A binder for this site on a bacterial DUF2132 domain-containing protein has to cover a mostly helical surface where tryptophans and small aliphatic side chains lie beside charged ones. Burying the nonpolar groups is favorable, but taking water away from a charge is costly unless a partner replaces it.

Target sequence: MNEEQTGEEQTSEEQNNDPLHGVTLKNMVTYLVDCYGWDKLGDWTRIRCFMINPTLNSSLKFLRRTPWARAKVEDLYVVTKWNQQHKAKRGGRSRSESSS

Starting minibinder, 83 residues: SNMSVRELVRLARRLLRKIREIGGLDPHQQEMAANVEDEGRNIPDDSPEAKRVLRWLVRRLRRNLREAREAAGLPPGEDDQEQ

Here is the predicted structure of the unmutated complex.
Amino acid sequence: MNEEQTGEEQTSEEQNNDPLHGVTLKNMVTYLVDCYGWDKLGDWTRIRCFMINPTLNSSLKFLRRTPWARAKVEDLYVVTKWNQQHKAKRGGRSRSESSS
Amino acid sequence: SNMSVRELVRLARRLLRKIREIGGLDPHQQEMAANVEDEGRNIPDDSPEAKRVLRWLVRRLRRNLREAREAAGLPPGEDDQEQ
């Protein structure tokens, strides 16, 4: 009952070392908005579509055509994902918000 | 490569420091610096997942350093090339 049909995985071994493997741009933006909100994302990245009338669809459209902006989102996603994993081990997010 | 988590954290911090010295860190780079500093102290030194993430981050930071030098009119260095 194994996934022996994964012959193409041999050619994608380098992708398995990529923390973005299997992660869509939509997943990244959705996750970051859940973590930080549009306001912090705009402040941190200086991406106008996060600052002015932000929507998921308009953000994805811009990021797909704008390599520098996509790189900022990717970097932030990887670091945030790592931090959330280690925060879960420490049991804490924001102290003031988690006590409600 | 065979770098440990602590070695990778030190390398990432060094690259961020060099970027900061050239033109400062963007706000997202400041957040990256804080996260690398804060979390690196508690991770097992041989964690494969942490090494994978940190190697990826080091590659991105080498590119960022190269871009910062180009923007400042500085020559490239060995530390902004992919290893």

Every structure and binding outcome here comes from prediction, and none from measurement.

In the starting model, binder helix 2 runs along target Trp44, Lys72, Asp75, Val79, Trp82 and Asn83. Helix 3 shares part of that surface and also reaches target Asn17, Pro19, Ala71, Glu74 and Val78. Each mutant is built on and compared with the working design, meaning the best sequence so far. Substitutions always refer to the binder.

Given p.His28Val, the mutant is expected to far surpass the starting design in binding the target. In helix 2, binder His28 rests against target Lys72, whereas Val28 also reaches Asp75 and Leu76. A compact nonpolar side chain probably fits better than an imidazole against the leucine and the carbon stems of its charged neighbors. This mutant becomes the working design.

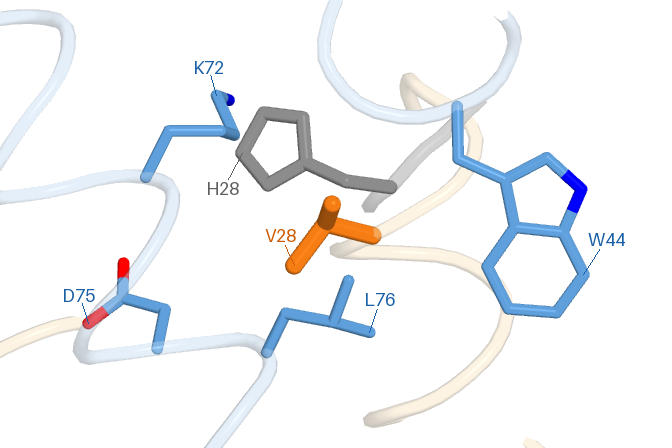
The p.His28Val site, with the old side chain in gray, the new one in orange, and target Trp44, Lys72, Asp75 and Leu76 in blue. Each close-up shows one of several predicted models, with close polar atoms joined by dashes; the discussion ignores those that don't recur across predictions.

Against the working design, p.Glu39Asp is predicted to leave binding about the same. Either acid at this helix 2 position lies against target Trp82 and hydrogen-bonds to it, so the extra methylene of glutamate seems dispensable. The working design keeps Glu39.

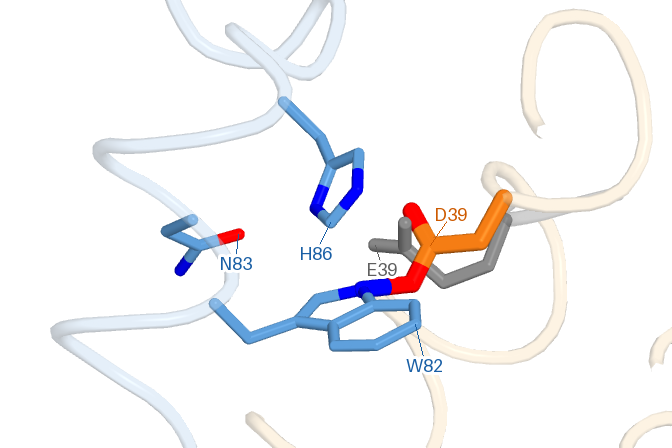
The p.Glu39Asp site with target Trp82, Asn83 and His86.

There is reason to expect that p.Asp26Val makes binding much weaker. Binder Asp26, in the loop before helix 2, forms a salt bridge with target Lys72, while valine finds no lasting partner. The binder shifts, and its Val28 leaves target Lys72 and Asp75 and meets Trp44. The charge pair plausibly holds this end of the helix in register. Asp26 stays.

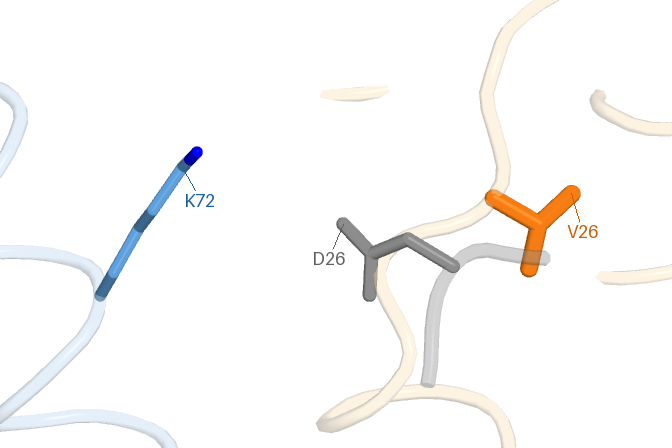
The p.Asp26Val site with target Lys72.

As a variant of the working design, p.Asn35Phe is modelled as a roughly equally effective binder. In helix 2, Asn35 hydrogen-bonds to the backbone of target Val79 and touches both Val79 and Trp82. Phenylalanine keeps the packing without the bond. Elsewhere, binder Glu49 meets target Trp82 and binder Ile43 leaves target His86. These changes may offset one another, and the substitution is not carried forward.

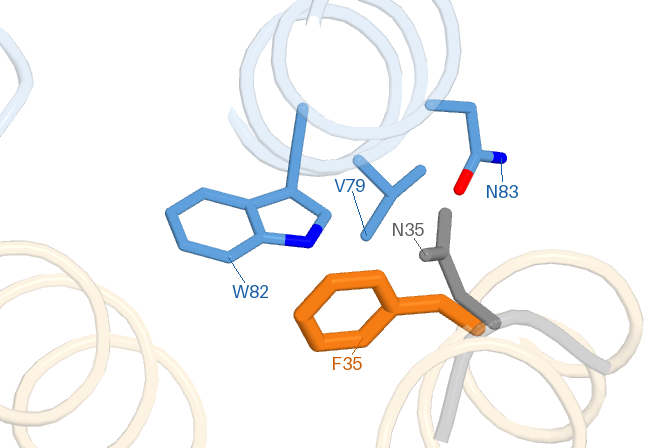
The p.Asn35Phe site with target Val79, Trp82 and Asn83.

The computed affinity of p.Met32Arg + p.Asn64His comes out far behind that of the working design. Binder Met32 in helix 2 lies across target Asp75 and Val79, while Asn64 in helix 3 only grazes that aspartate. The mutant cannot be placed reliably on the target, so its contacts are unknown. A charge forced against target Val79 is a plausible cause, but neither substitution is tested alone. Both are dropped.

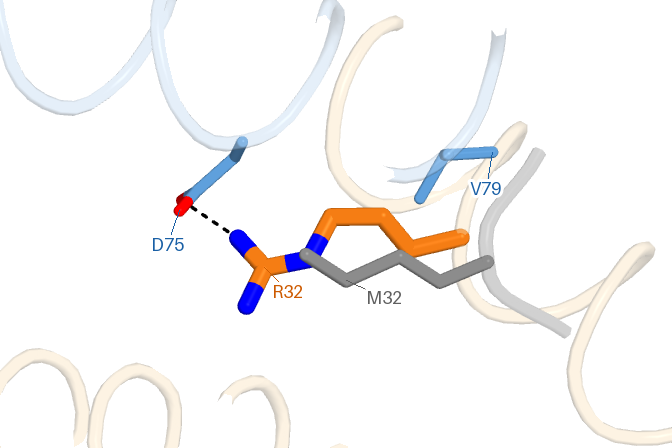
The p.Met32Arg site with target Asp75 and Val79.

Given p.Glu31Arg + p.Glu39Arg, the mutant is expected to surpass the working design in binding. Both positions are in helix 2. Binder Glu31 touches target Trp44 and Val79; Arg31 keeps Trp44 and extends to Tyr36, with which it packs and forms a hydrogen bond. Binder Arg39 stays against target Trp82, trades the hydrogen bond there for one to Asn83, and reaches His86. Binder Ala50 loses target Trp82. Longer reach or the reversal of charge may help, though the gain cannot be assigned to either position. Both arginines enter the working design.

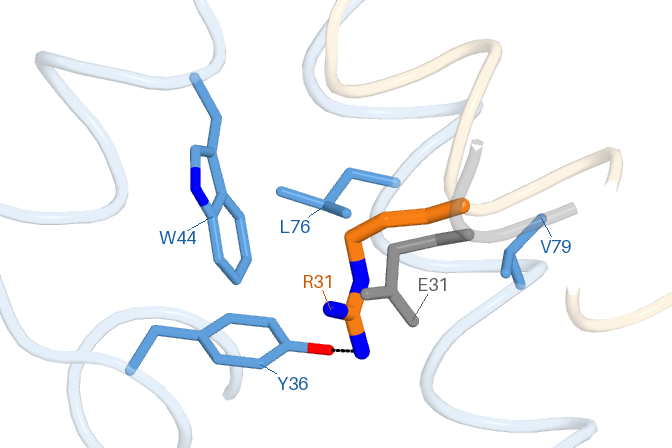
The p.Glu31Arg site with target Tyr36, Trp44, Leu76 and Val79.

Against the working design, p.Met32Tyr + p.Asn35Thr + p.Trp56Met is predicted to give a far poorer binder. Beforehand, binder Met32 covers target Asp75 and Val79, and binder Asn35 also touches that valine. Trp56 in helix 3 hydrogen-bonds to target Asp18 and sits among Pro19, Leu20, Asp75 and Val78. No trustworthy arrangement emerges for the mutant complex. Losing the broad indole or crowding position 32 with a rigid ring could each be responsible, and threonine is also a poor helix former. None is kept.

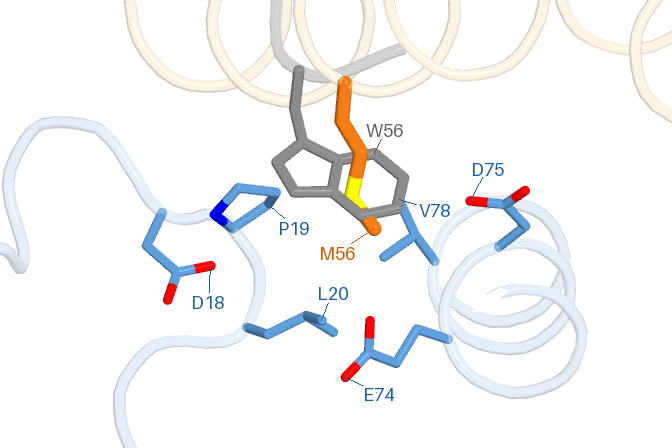
The p.Trp56Met site with target Asp18, Pro19, Leu20, Glu74, Asp75 and Val78.

There is reason to expect that p.Glu49Lys makes binding neither stronger nor weaker. Both side chains at this helix 3 position merely brush target Gln85, which probably explains why reversing the charge matters so little. The working design retains Glu49.

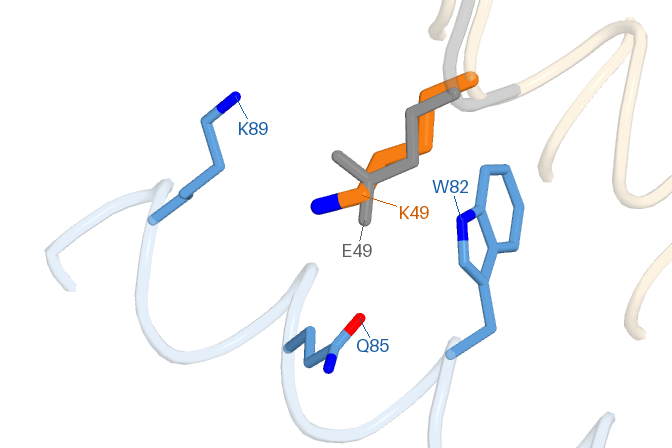
The p.Glu49Lys site with target Trp82, Gln85 and Lys89.

As a variant of the working design, p.Pro27Trp + p.Arg39Val + p.Glu49Asn is modelled as a weaker binder. In helix 2, Trp27 meets target Trp44 just as proline does. Binder Val39 keeps target Trp82 but loses His86 and the hydrogen bond to Asn83. Binder Asn49 remains marginal, now near target Trp82, which binder Ala50 regains. The clearest loss is at position 39, but that does not establish it as the cause. The set is dropped.

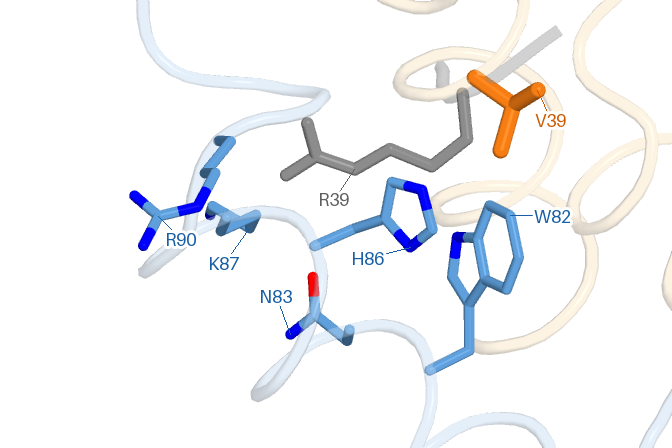
The p.Arg39Val site with target Trp82, Asn83, His86, Lys87 and Arg90.

The predicted affinity of p.Val28Asn + p.Leu57Val + p.Asn64Arg falls far behind that of the working design. Binder Val28 nestles among target Thr45, Lys72, Asp75 and Leu76, whereas asparagine offers only a hydrogen bond to the Lys72 backbone. In helix 3, shortening Leu57 removes its contact with target Trp82. Binder Arg64 gains a salt bridge to target Asp75 and binder Ala50 meets target Trp82, but these apparently cannot make up for the lost packing. The individual effects are unresolved, and the working design stands.

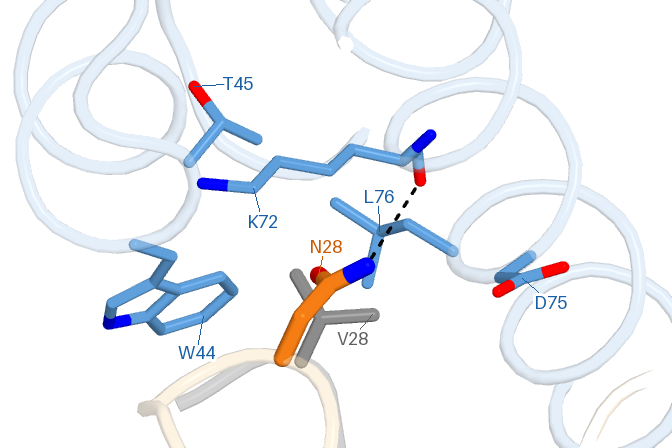
The p.Val28Asn site with target Trp44, Thr45, Lys72, Asp75 and Leu76.

Given p.Arg39Tyr + p.Val53Tyr + p.Arg55His, the mutant is expected to roughly equal the working design in binding. Binder Tyr39 holds target Trp82 but gives up Asn83 and His86. In helix 3, Tyr53 adds target Val78 to the Trp82 contact that valine makes, and His55 loses a faint touch on target Asn17. Binder Ala50 gains target Trp82, while binder loop residue Ile43 leaves both that tryptophan and His86. New packing may balance the losses. Nothing is carried forward.

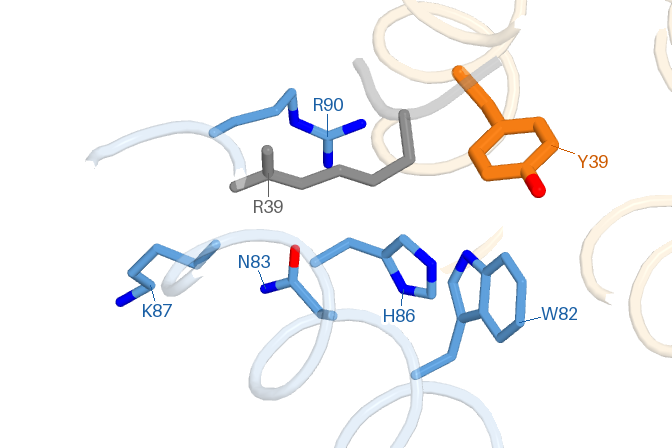
The p.Arg39Tyr site with target Trp82, Asn83, His86, Lys87 and Arg90.

Against the working design, p.Arg31Leu + p.Trp56His is predicted to give a poorer binder. Binder Leu31 lies on target Trp44 and Val79 and no longer reaches Tyr36. Binder His56 keeps target Pro19 and Val78 and hydrogen-bonds to Asp75, but loses Leu20 and the bond to Asp18. New hydrogen bonds join binder Arg39 to target His86 and binder Arg55 to target Asn17. The smaller ring may fill the tryptophan's space less well, although the pair does not isolate that effect. The working design is unchanged.

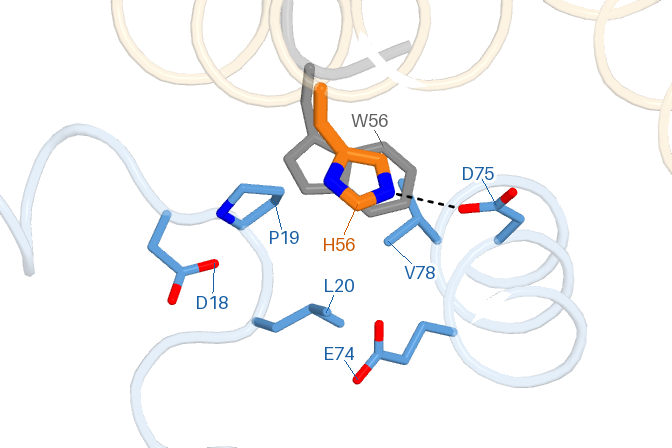
The p.Trp56His site with target Asp18, Pro19, Leu20, Glu74, Asp75 and Val78.

There is reason to expect that p.Arg60Asn makes binding much weaker. From helix 3, Arg60 forms salt bridges with target Glu74 and Asp75. The short, neutral asparagine only rests against the aspartate, and binder Ile43 also loses target His86. In this sequence context, pairing with the acidic patch appears to matter a great deal. Arg60 stays.

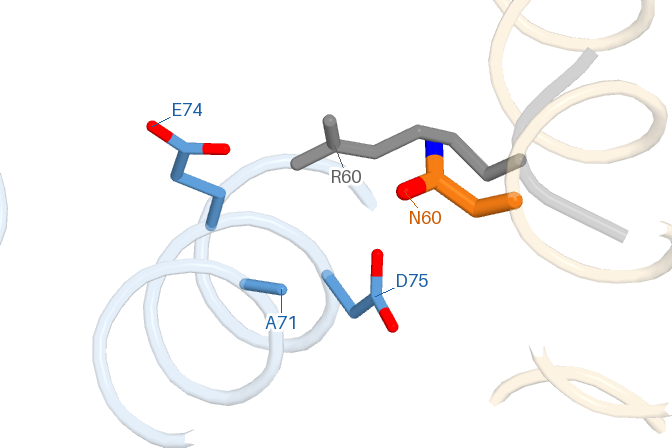
The p.Arg60Asn site with target Ala71, Glu74 and Asp75.

As a variant of the working design, p.Arg31Leu + p.Arg39Gln + p.Val53Lys is modelled as a stronger binder. Binder Leu31 keeps target Trp44 and gives up Tyr36. Binder Gln39 loses target Asn83 and His86 and only skims Trp82, while binder Lys53 lies against that tryptophan as valine does. Elsewhere, binder Asp38, Trp56 and Arg63 gain target His86, Trp82 and Ala71, respectively. Binder Ile43 leaves target Trp82 and His86, and binder Trp56 leaves target Leu20.

These contacts do not clearly explain the gain. Leucine suits an indole face, and lysine can offer one both a carbon chain and a cation, but neither effect is isolated. The presence of Leu31 here does suggest that His56 is the liability in the earlier pair. All three substitutions enter the working design.

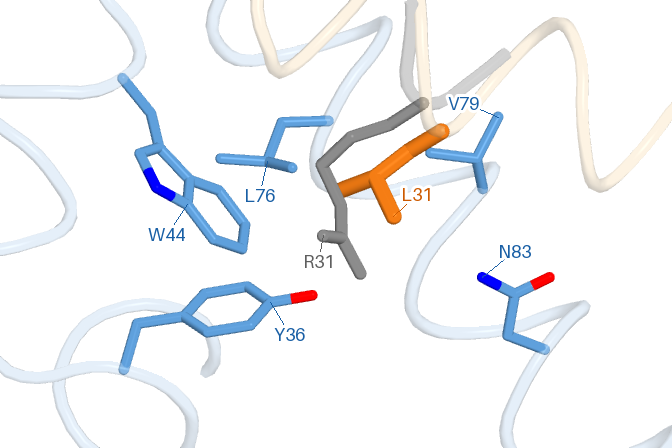
The p.Arg31Leu site with target Tyr36, Trp44, Leu76, Val79 and Asn83.

The computed affinity of p.Arg52Ser comes out about even with that of the working design. Arg52 in helix 3 leans on target Asn17, which serine scarcely reaches. This peripheral contact seems to contribute little, and the substitution is not adopted.

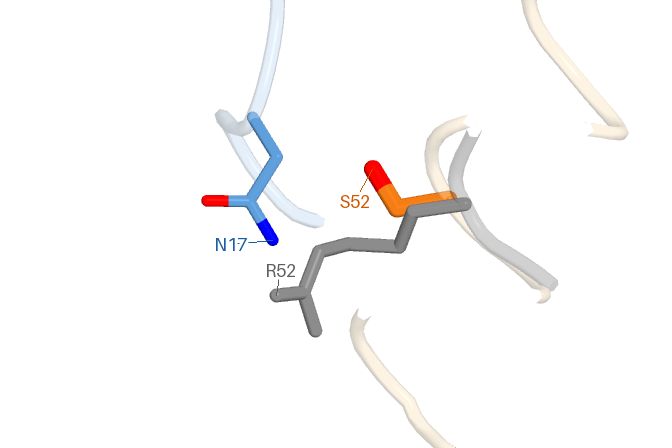
The p.Arg52Ser site with target Asn17.

Given p.Arg60Asn on the present background, the mutant is expected to roughly match the working design in binding. Binder Arg60 makes salt bridges to target Glu74 and Asp75 and a hydrogen bond to the Ala71 backbone, while asparagine hardly meets Asp75. The contacts do not explain why a loss so costly earlier is tolerated now. The intervening changes at binder positions 31, 39 and 53 may leave the interface less dependent on this charge. The working design keeps Arg60.

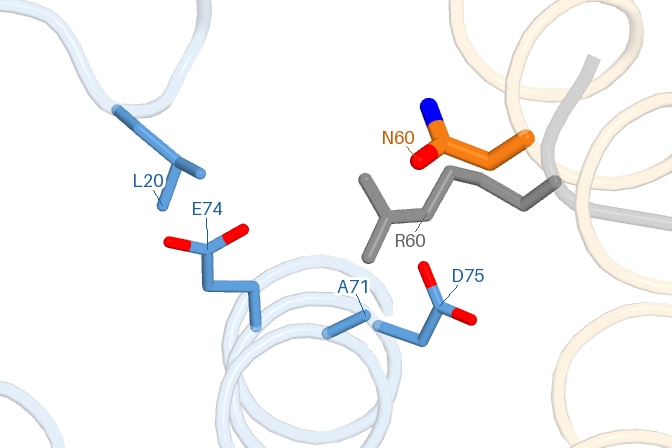
The p.Arg60Asn site with target Leu20, Ala71, Glu74 and Asp75.

Against the working design, p.Asn35Phe + p.Gln39Val + p.Glu49Asp is predicted to leave binding essentially unchanged. Binder Asn35 touches target Trp82 and hydrogen-bonds to Asn83, whereas phenylalanine spreads over Val79, Trp82, Asn83 and His86. Binder position 39 stays marginal, and position 49 loses a glancing contact with target Lys89. Binder Leu31 gains target Val79, and binder Asp38 exchanges packing for a hydrogen bond at target His86. Binder Leu57 and Arg63, however, lose target Trp82 and Ala71, respectively, which may cancel the ring's wider coverage. The set is not kept.

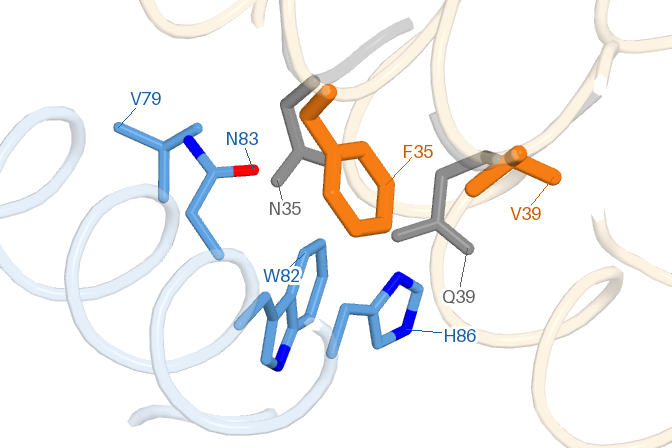
The p.Asn35Phe + p.Gln39Val sites with target Val79, Trp82, Asn83 and His86.

There is reason to expect that p.Pro27Lys neither strengthens nor weakens binding. Both residues sit against target Trp44, so the methylenes of lysine can probably stand in for the proline ring. Pro27 stays.

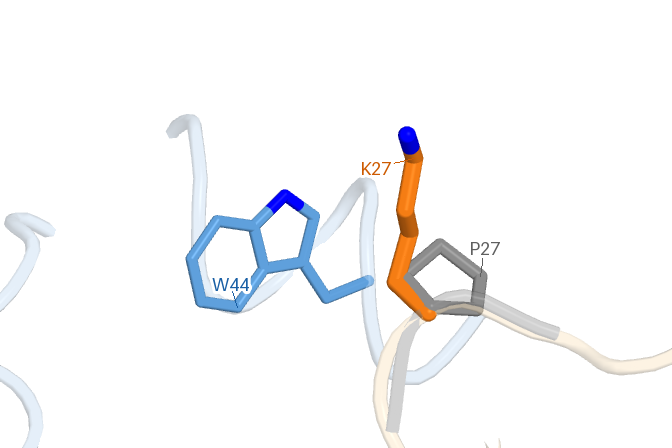
The p.Pro27Lys site with target Trp44.

The best design overall is p.His28Val + p.Glu31Leu + p.Glu39Gln + p.Val53Lys relative to the start, and it is predicted to bind far better than the start, with a confidently modelled interface.

Final sequence: SNMSVRELVRLARRLLRKIREIGGLDPVQQLMAANVEDQGRNIPDDSPEAKRKLRWLVRRLRRNLREAREAAGLPPGEDDQEQ

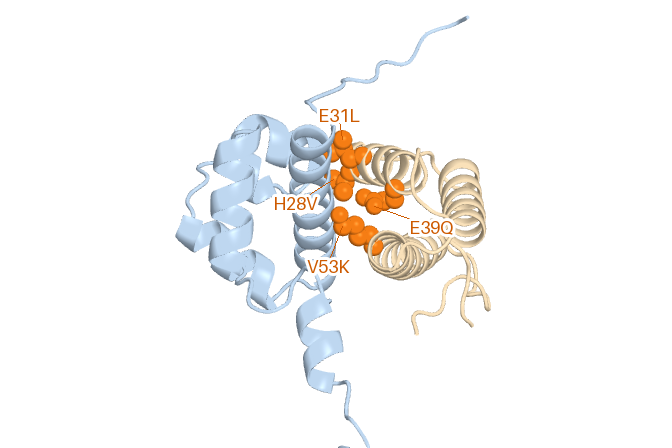
The whole final complex, with the target in pale blue, the binder in pale orange, and side chains that differ from the start as orange spheres.

For this target, the predictions most clearly favor an acid at binder position 26 to pair with target Lys72, and a compact nonpolar residue at 28 against target Lys72, Asp75 and Leu76. Single substitutions support both. Evidence from combined substitutions favors keeping binder Met32 over target Asp75 and Val79, the large ring of binder Trp56 against target Pro19 and Val78, and binder Leu57 on target Trp82. Binder Leu31, Gln39 and Lys53 are favored as a set, with the leucine on target Trp44 and the lysine on target Trp82. Arginine is the safer choice at binder position 60, opposite target Glu74 and Asp75, though its value depends on the rest of the sequence.

Binder positions 27, 35, 39, 49 and 52 each tolerate at least one replacement with little predicted effect. The changes to avoid are those that remove the acid at 26, put a polar group at 28, place a charge or bulky ring at 32, or shrink 56 or 57, bearing in mind that those at 32, 56 and 57 are seen only in combination.